User: The target is elongation factor Tu from Actinomycetes, possibly a single domain: MGFFRKSEARDAPASKPGTPFTFRVDDMFTITGRGRVFTGVVESGEVVIGTSAALVLDDRVLPGRVARIEARRRKSQTLRSGETGGVFLDGITTEDLPLRHSDGDMRVDVTALKGALIRSSD
The starting antibody Fv is: VH: EVKLVESGGGLVQPGGSRKLSCAASGFTFDDYYMAWVRQAPGKGPEWVAFIPWDDDDIYYADTVTGRFTISRENAKNTLYLEMSSLRSEDTAMYYCARAMYDGWYPGGLDYWGQGTSVTVSS VL: DVVMTQTPLSLPVSLGDQASISCRSSQSLVNEDGNTDLHWYLQKPGQSPKLLIYKASNRFSGVPDRFSGSGSGTDFTLKISRVEAEDLGVYFCSQSIELPITFGGGTKLEIK

Modelled complex:
């Protein structure tokens, strides 16, 4: 029986995370009632709800968790290589993201997010 | 041409029930959030409910929560509003509206039907 | 709830005049993604509302260029450069930054 948390005498279902993935961010939107979505395309692997993942920026790595996936305007459990869609990450706040001043307000610098990666994390 | 046609209004006694329908045509109904908005005579519009394309996260105004149910039949291009426990303050013109899709997320209400009148009177 | 306040309540004009309608919100309508979630509608007599301007300044399809929207944060203006008879009616602003979606009480554009 597996050692991974095998104190409960079970195969450690989390001993091997889901398929590694890389999702390239093209844009970000905040949807009223739903929250922040990173839109783009899966470059490799498969994005799966519940997976630990990180938003990788030029100057930092922000840990999170895939909370929701939308594809073709529908909730989905996964997003596969080559597909476009939206990924919602838990664990990232506005203050974690690149910010800029505009007209006296601080808001997300969405330009700095273009080309960032969301990757499965260990 | 986008068309939205509401029906099912009329005179109802307090405590009564009514089901409104909205027939949609001229666009891919499944791809849009839909809304009900009502307008009492001489007043501004009041949003009643939103329903996403996947009906997973339905949203209601506090003034109708628990009494009204929004639903949709995508195969029939039809939006519904079931109203129960009706009160005099529910008297209004009821409009079916389509949420604008500008890029990824819904925005303003870009097309409205002509409305169907509901009058709640003892 | 976000309160939307419009002024004036009534705006009498002569045809060909410029008109300006003000809308104020009780909180900023600038979303974290940089969009301003403020929209303008016209309701002509006996008709349902029609979208004119979305996200503060973008004209909806088919809307004449004499309509323009401006403003940011909490203060917004709709301008009509040369009023025509078909522009008469009640103008509403609306916010979509948070639920519940809310509307202003309206500004009636009418002939002097």
């Amino acid at each position: 029986m597996g050692f991974f948390r095998k104190s409960e005498a079970r195969d450690a279902p989390a001993s091997k995370p889901g398929t590694p993935f890389t999702f390239r961010v093209d844009d970000m939107f905040t949807i009223t009632g739903r929250g922040r979505v990173f839109t783009g395309v899966v470059e490799s692997g498969e994005v799966v709800i519940g997976t630990s993942a990180a938003l990788v920026l030029d100057d930092r790595v922000l840990p999170g968790r895939v909370a929701r996936i939308e594809a073709r305007r529908r909730k989905s459990q996964t997003l596969r290589s080559g597909e476009t869609g939206g990924v919602f990450l838990d664990g990232i706040t506005t203050e974690d993201l690149p910010l800029r001043h505009s007209d006296g307000d601080m808001r997300v610098d969405v330009t700095a997010l273009k080309g960032a990666l969301i990757r499965s994390s260990d | 041409e986008v068309k939205l046609v509401e029906s099912g209004g009329g005179l109802v006694q307090p405590g009564g029930s009514r089901k409104l329908s909205c027939a949609a045509s001229g666009f891919t109904f499944d791809d849009y959030y839909m809304a009900w908005v009502r307008q009492a005579p001489g007043k501004g519009p009041e949003w009643v409910a939103f329903i996403p394309w996947d009906d997973d996260d339905i949203y209601y105004a506090d003034t109708v929560t628990g009494r009204f149910t929004i639903s949709r039949e995508n195969a029939k291009n039809t939006l519904y509003l079931e109203m129960s426990s009706l009160r005099s303050e529910d008297t209004a013109m009821y409009y079916c509206a389509r949420a604008m899709y500008d890029g990824w997320y819904p925005g303003g209400l870009d097309y409205w039907g002509q409305g169907t009148s509901v009058t709640v009177s003892s | 709830d976000v309160v939307m306040t419009q002024t004036p309540l009534s705006l009498p004009v002569s045809l060909g005049d410029q008109a300006s309608i003000s809308c104020r919100s009780s909180q900023s309508l600038v979303n974290e993604d940089g969009n301003t979630d403020l929209h303008w509608y016209l309701q002509k007599p006996g008709q349902s509302p029609k979208l004119l301007i979305y996200k503060a300044s973008n004209r909806f399809s088919g809307v004449p260029d004499r309509f323009s929207g401006s403003g940011s944060g909490t203060d917004f203006t709709l301008k009509i450069s040369r009023v025509e008879a078909e522009d008469l009616g009640v103008y509403f602003c609306s916010q979509s930054i948070e639920l519940p979606i809310t509307f202003g009480g309206g500004t009636k554009l009418e002939i002097k």
Where is the site?

Reply: It spans the target's Met28 to Thr39, a largely basic patch from Arg68 to Lys75, and residues around Thr94 and Val108. Binder residues are marked HC (heavy chain) or LC (light chain), numbered sequentially along each chain; unmarked residues are the target's. All structures and outcomes here are model predictions, untested by experiment.

User: The first candidate has HC D57E and HC P106Q. HC Asp57 salt-bridges Arg34 and Arg68, while HC Pro106 grazes Ile31. Gain or loss for binding?

Reply: A predicted gain, so both substitutions enter the current lead. HC Glu57 keeps both bridges and also packs against Arg34; HC Gln106 still only grazes Ile31. Glutamate's longer reach may help, though neither change is isolated.

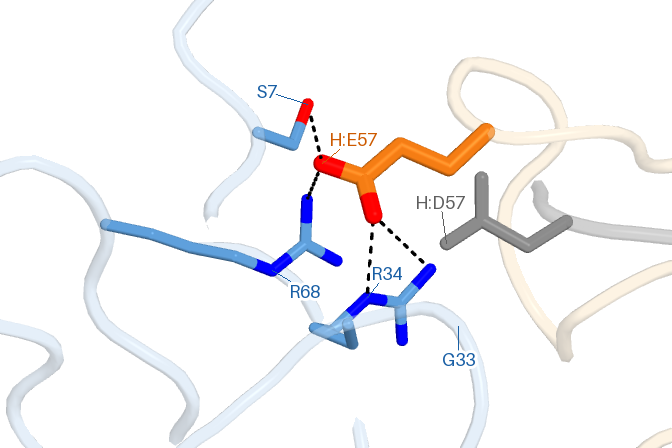
HC D57E near Arg34 and Arg68, with the old side chain gray, the new one orange and target residues blue. These views use one predicted model apiece and draw its polar contacts as dashes; a bond that most other predictions lack is treated as absent in the text.

User: HC Tyr59 rests on Gly33 and hydrogen-bonds to its backbone; LC Ser28 brushes Asp105. How would binding shift with HC Y59N and LC S28Y?

Reply: It is predicted to weaken. LC Tyr28 packs against Asp105, but HC Asn59 has no lasting contact. Asparagine is probably too short to reach the backbone that glycine leaves exposed.

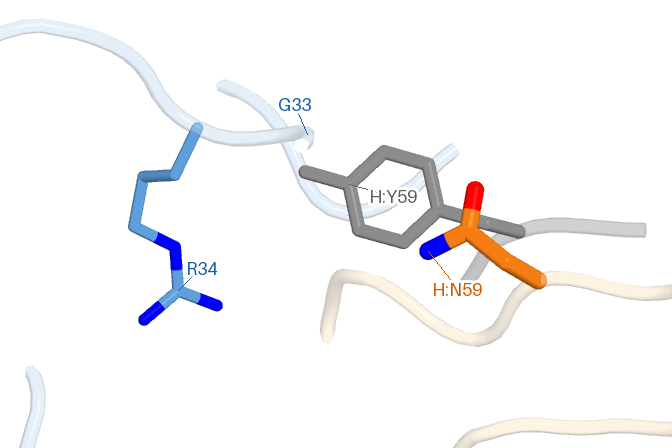
HC Y59N near Gly33 and Arg34.

User: HC Tyr101 leans on Arg73, and HC Trp104 covers Phe29, Val37, Thr39, Glu70, Gly85 and Gly86. Do HC Y101Q and HC W104S bring stronger binding?

Reply: No, predicted binding weakens sharply. HC Gln101 still meets Arg73, but HC Ser104 retains only Phe29. Uncovering that broad, partly hydrophobic surface is the likelier cost.

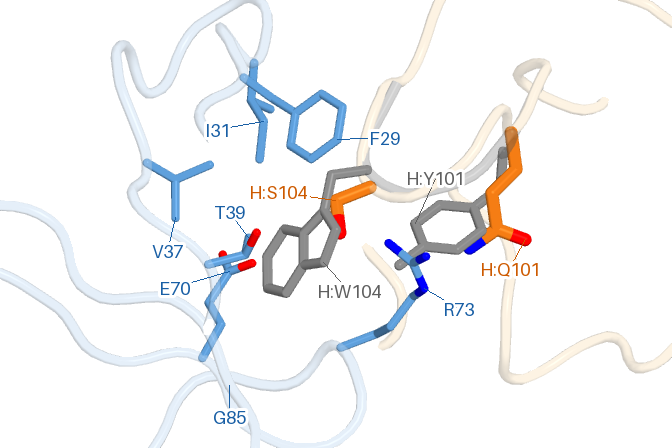
HC W104S and HC Y101Q with Phe29, Val37, Thr39, Glu70 and Arg73.

User: HC Tyr33 hydrogen-bonds to Arg34, and HC Glu57 pairs with Arg34 and Arg68. Would I regret ordering HC Y33R with HC E57I?

Reply: Probably; computed binding is far worse. No reliable pose emerges, so the new contacts are unknown. Adding a positive charge and removing a negative one beside these arginines plausibly spoils the charge match.

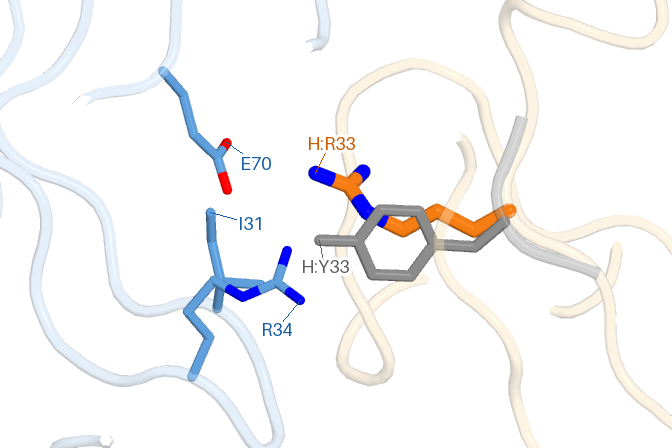
HC Y33R laid onto the earlier design's pose, near Ile31, Arg34 and Glu70.

User: HC Trp53 packs on Arg73 and Arg74 and bonds to Arg73's backbone. LC Glu32 touches Met28, bridges Arg36, and hydrogen-bonds to Thr30, Thr94 and Val108's backbone. Would HC W53D with LC E32S be a step backward?

Reply: Yes, a large one in the predictions. HC Asp53 trades its contacts for a bridge to Arg68, and LC Ser32 keeps only the Thr30 and Val108 bonds. Shrinking both side chains probably gives up too much contact.

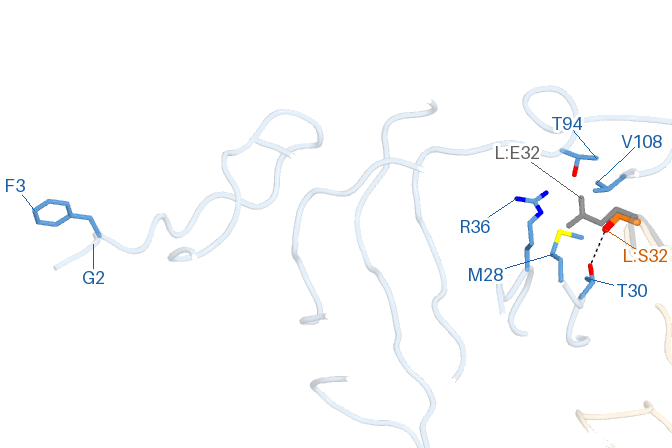
LC E32S among Met28, Thr30, Arg36, Thr94 and Val108.

User: HC Pro52 just reaches Arg34, and HC Asp102 has no stable contact. Are HC P52V and HC D102E a gain or a loss?

Reply: A modelled gain, and both join the current lead. Neither position adds contacts, so any benefit seems indirect, perhaps through loop shape. Elsewhere, HC Tyr33 packs on Arg34, HC Glu57 bridges Lys75 and LC Asn31 bonds to Thr30's backbone, while HC Asp56 loses Arg68.

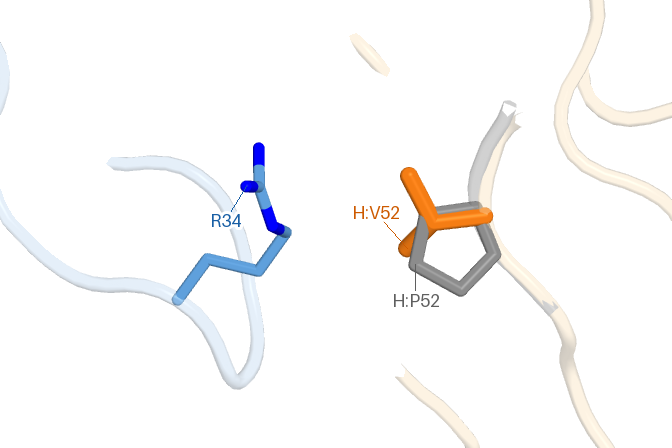
HC P52V beside Arg34.

User: HC Trp104 spans the surface from Phe29 to Gly86, and LC Glu98 skims Thr32. How does binding respond to HC W104Y and LC E98Q?

Reply: It is expected to weaken. HC Tyr104 keeps Phe29, Val37 and Thr39, adds Ile31 and hydrogen-bonds to Glu70, but loses Gly85 and Gly86. LC Gln98 still skims Thr32. The smaller ring probably covers this surface less well.

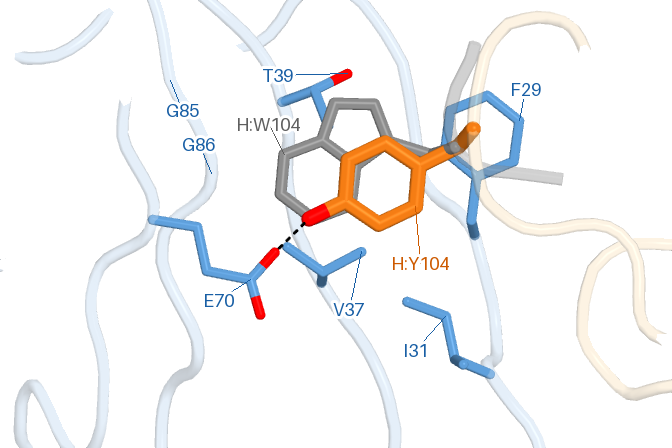
HC W104Y with Phe29, Ile31, Val37, Glu70, Gly85 and Gly86.

User: LC Gly34's backbone hydrogen-bonds to Arg107, and LC Ile97 hardly touches Thr32. Do LC G34P and LC I97H strengthen binding?

Reply: No, modelled binding weakens. LC Pro34 merely grazes Arg107 and Val110, LC His97 stays marginal, and LC Asn31 loses Thr30. Proline's restricted backbone may distort this light-chain loop.

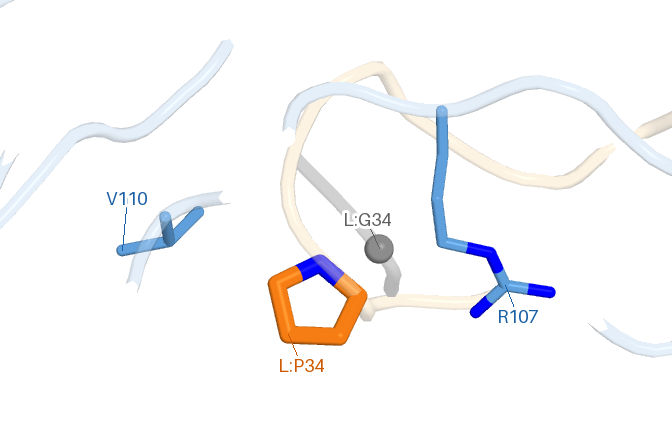
LC G34P near Arg107 and Val110.

User: Would I regret HC W104M with LC E32T? They replace the ring over Phe29 and its neighbors, and the glutamate linking Thr30, Arg36 and Thr94.

Reply: Likely so; predicted binding falls steeply. HC Met104 reaches only Phe29, Ile31 and Val37. LC Thr32 keeps the Thr30 and Val108 bonds and touches Thr94, but loses Arg36 and Met28. Both replacements probably cover too little surface.

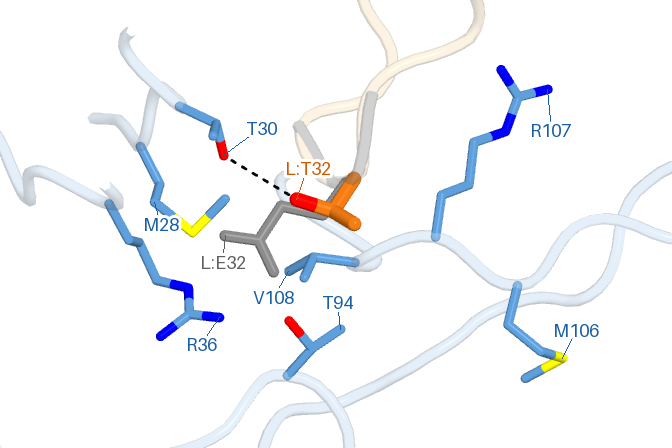
LC E32T among Met28, Thr30, Arg36, Thr94 and Val108.

User: LC Ser96 bonds to Thr32 through its backbone, and LC Ile97 brushes the same residue. Are LC S96L and LC I97K a step backward?

Reply: More like standing still, by prediction, so the current lead stays. LC Leu96 keeps the bond and LC Lys97 remains peripheral. A backbone interaction can presumably survive a different side chain.

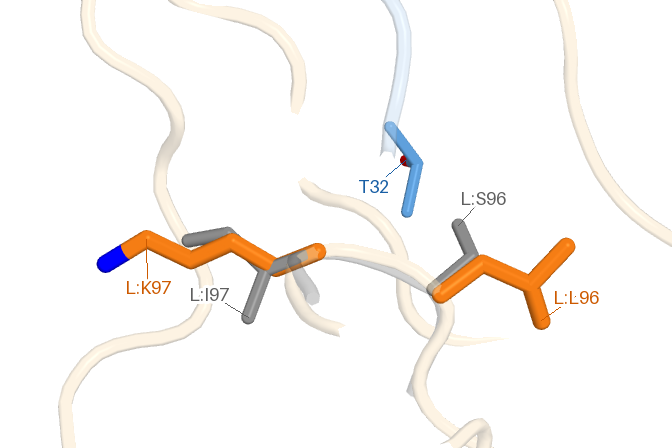
LC S96L and LC I97K beside Thr32.

User: LC Glu32 has its polar network, while LC Asp33 packs on Met28 and Phe29 and bonds to Thr30's backbone. Gain or loss with LC E32M and LC D33L?

Reply: A large predicted loss. LC Met32 packs on Thr94 and Met106 through Val108, keeping its backbone bond; LC Leu33 packs on Met28 through Thr30 and Val108. The Arg36 bridge and both residues' hydrogen bonds to Thr30 vanish, and the added packing apparently cannot compensate.

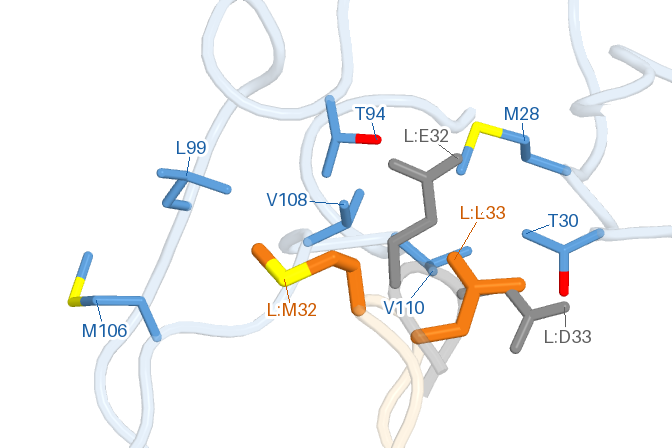
LC E32M and LC D33L with Met28, Thr30, Thr94, Met106 and Val108.

User: HC Trp53 now lies against Glu70, Arg73 and Arg74, and LC Asn35 grazes Phe29. How would binding shift with HC W53D and LC N35D?

Reply: It is predicted to decline. HC Asp53 touches only Lys75, LC Asp35 makes no lasting contact, and HC Asp30 loses its backbone bond to Arg74. Aspartate seems a poor replacement for the ring, even amid positive charges.

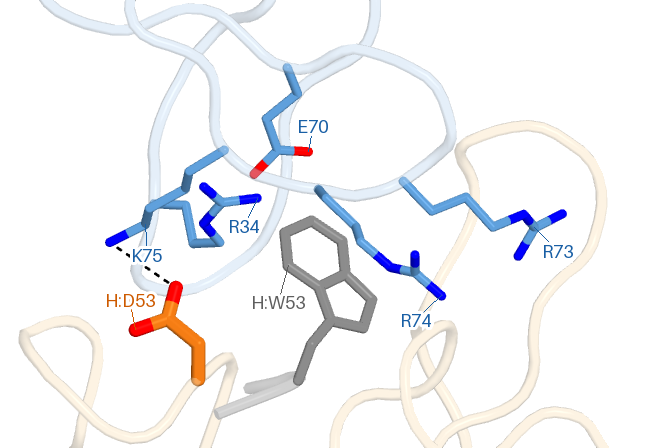
HC W53D near Glu70, Arg73, Arg74 and Lys75.

User: Starting from that same tryptophan by Arg73 and the glutamate bridging Arg36, do HC W53E and LC E32W give stronger binding?

Reply: No, computed binding about matches the current lead, which stays. HC Glu53 bridges Arg34 and Arg68, though close to the like-charged Glu70. LC Trp32 packs on Thr94, the target's Leu99 and Met106 through Val108, keeping the backbone bond. New bridges and broad packing may offset the losses, so neither original residue looks indispensable.

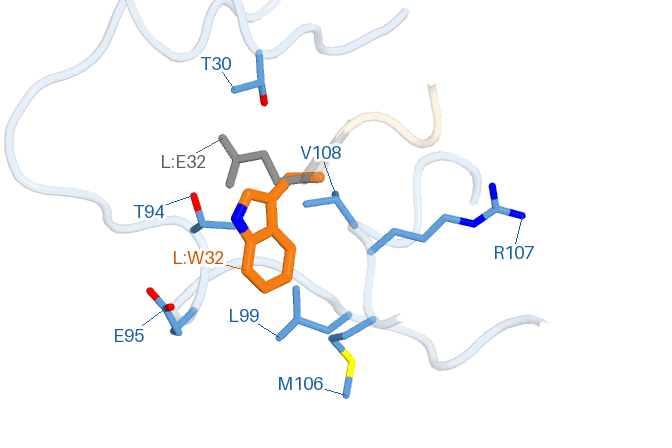
LC E32W with Thr94, Leu99, Met106, Arg107 and Val108 of the target.

User: HC Tyr33 packs on and hydrogen-bonds to Arg34; LC Leu99 sits on Thr32 and Gly33. Would I regret HC Y33T with LC L99F?

Reply: No, predicted binding improves, and both enter the current lead. HC Thr33 has no steady contact, LC Phe99 covers Thr32 and Gly33, and LC Ile97 gains a backbone bond to Thr32. HC Glu57 now bridges Arg68 instead of Arg34 and Lys75. A flat ring may suit the Thr32 loop, but the contacts don't fully explain the gain.

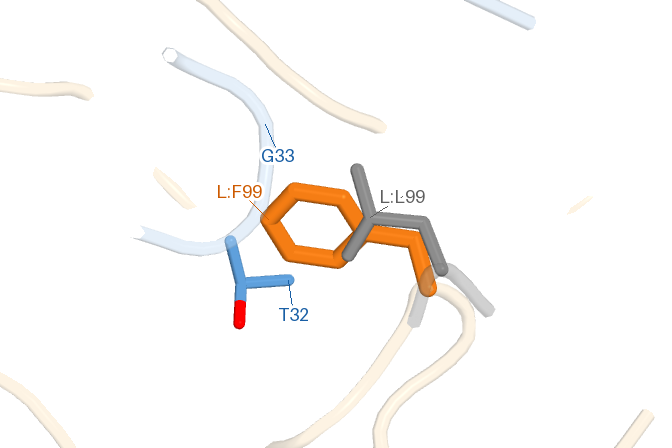
LC L99F beside Thr32 and Gly33.

User: HC Tyr32 grazes Arg73, and LC Asn31 packs on Thr30 and bonds to its backbone. Would HC Y32V with LC N31Q set the binder back?

Reply: No, predicted binding holds roughly level, and neither is kept. HC Val32 still grazes Arg73, and LC Gln31 packs on Thr30 without the bond. That bond may matter little, or a new bridge from HC Asp30 to Arg74 may compensate.

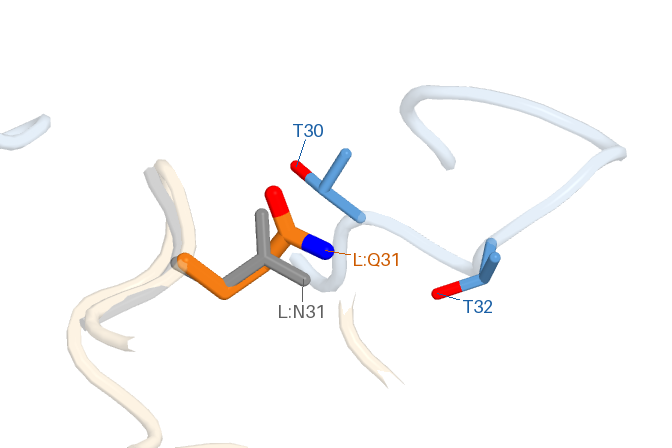
LC N31Q near Thr30 and Thr32.

User: HC Glu57 packs on Arg34 and bridges Arg68, while HC Tyr105 touches Phe29. Are HC E57D and HC Y105W a gain or a loss?

Reply: Neither, in the predictions, so the current lead stands. HC Asp57 bridges Arg68 and Lys75, and HC Trp105 still meets Phe29. Either acid seems workable here, which cautions against crediting the earlier gain to glutamate's length alone.

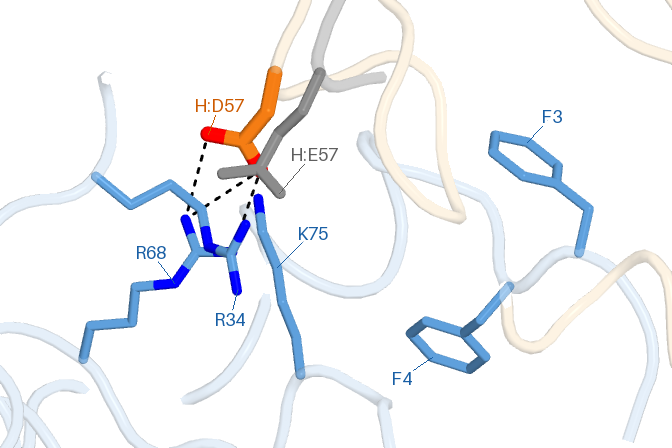
HC E57D near Arg34, Arg68 and Lys75.

User: Which design is best overall, and what does this target want?

Reply: The best carries HC Y33T, HC P52V, HC D57E, HC D102E, HC P106Q and LC L99F: VH: EVKLVESGGGLVQPGGSRKLSCAASGFTFDDYTMAWVRQAPGKGPEWVAFIVWDDDEIYYADTVTGRFTISRENAKNTLYLEMSSLRSEDTAMYYCARAMYEGWYQGGLDYWGQGTSVTVSS VL: DVVMTQTPLSLPVSLGDQASISCRSSQSLVNEDGNTDLHWYLQKPGQSPKLLIYKASNRFSGVPDRFSGSGSGTDFTLKISRVEAEDLGVYFCSQSIEFPITFGGGTKLEIK

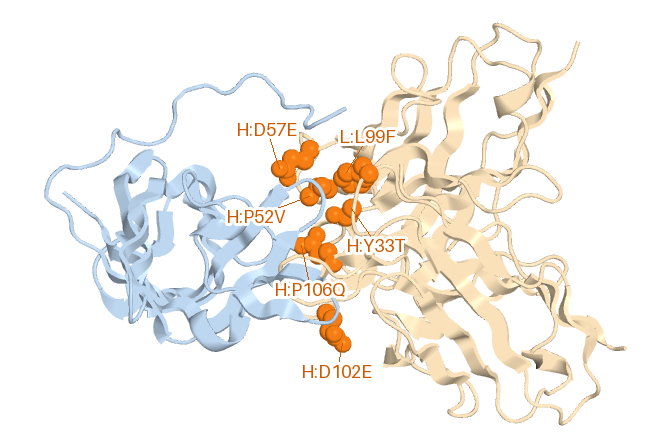
The final complex, with the target pale blue, the binder pale orange and side chains that differ from the start as orange spheres.

Its predicted binding is far better than the start's, with a confidently modelled interface. Substitutions always come in pairs, so individual roles remain inferences.

The predictions favor tryptophan at HC 104, covering the surface around Phe29 and Val37, and acids at HC 31, 54, 56 and 57 facing the basic patch. They favor aromatic rings at HC 53 against Arg73 and Arg74, and at HC 59 and LC 99 over the Gly33 loop. On the light chain, they favor LC Glu32 and LC Asp33 hydrogen-bonding around Thr30, with flexible LC Gly34 alongside. Glutamate at HC 53 together with tryptophan at LC 32 is a roughly equal alternative.

They disfavor smaller residues at HC 104 or HC 59, aspartate at HC 53, serine or threonine at LC 32, hydrophobic replacement of both LC 32 and LC 33, proline at LC 34, and a more positive surface facing Arg34 and Arg68.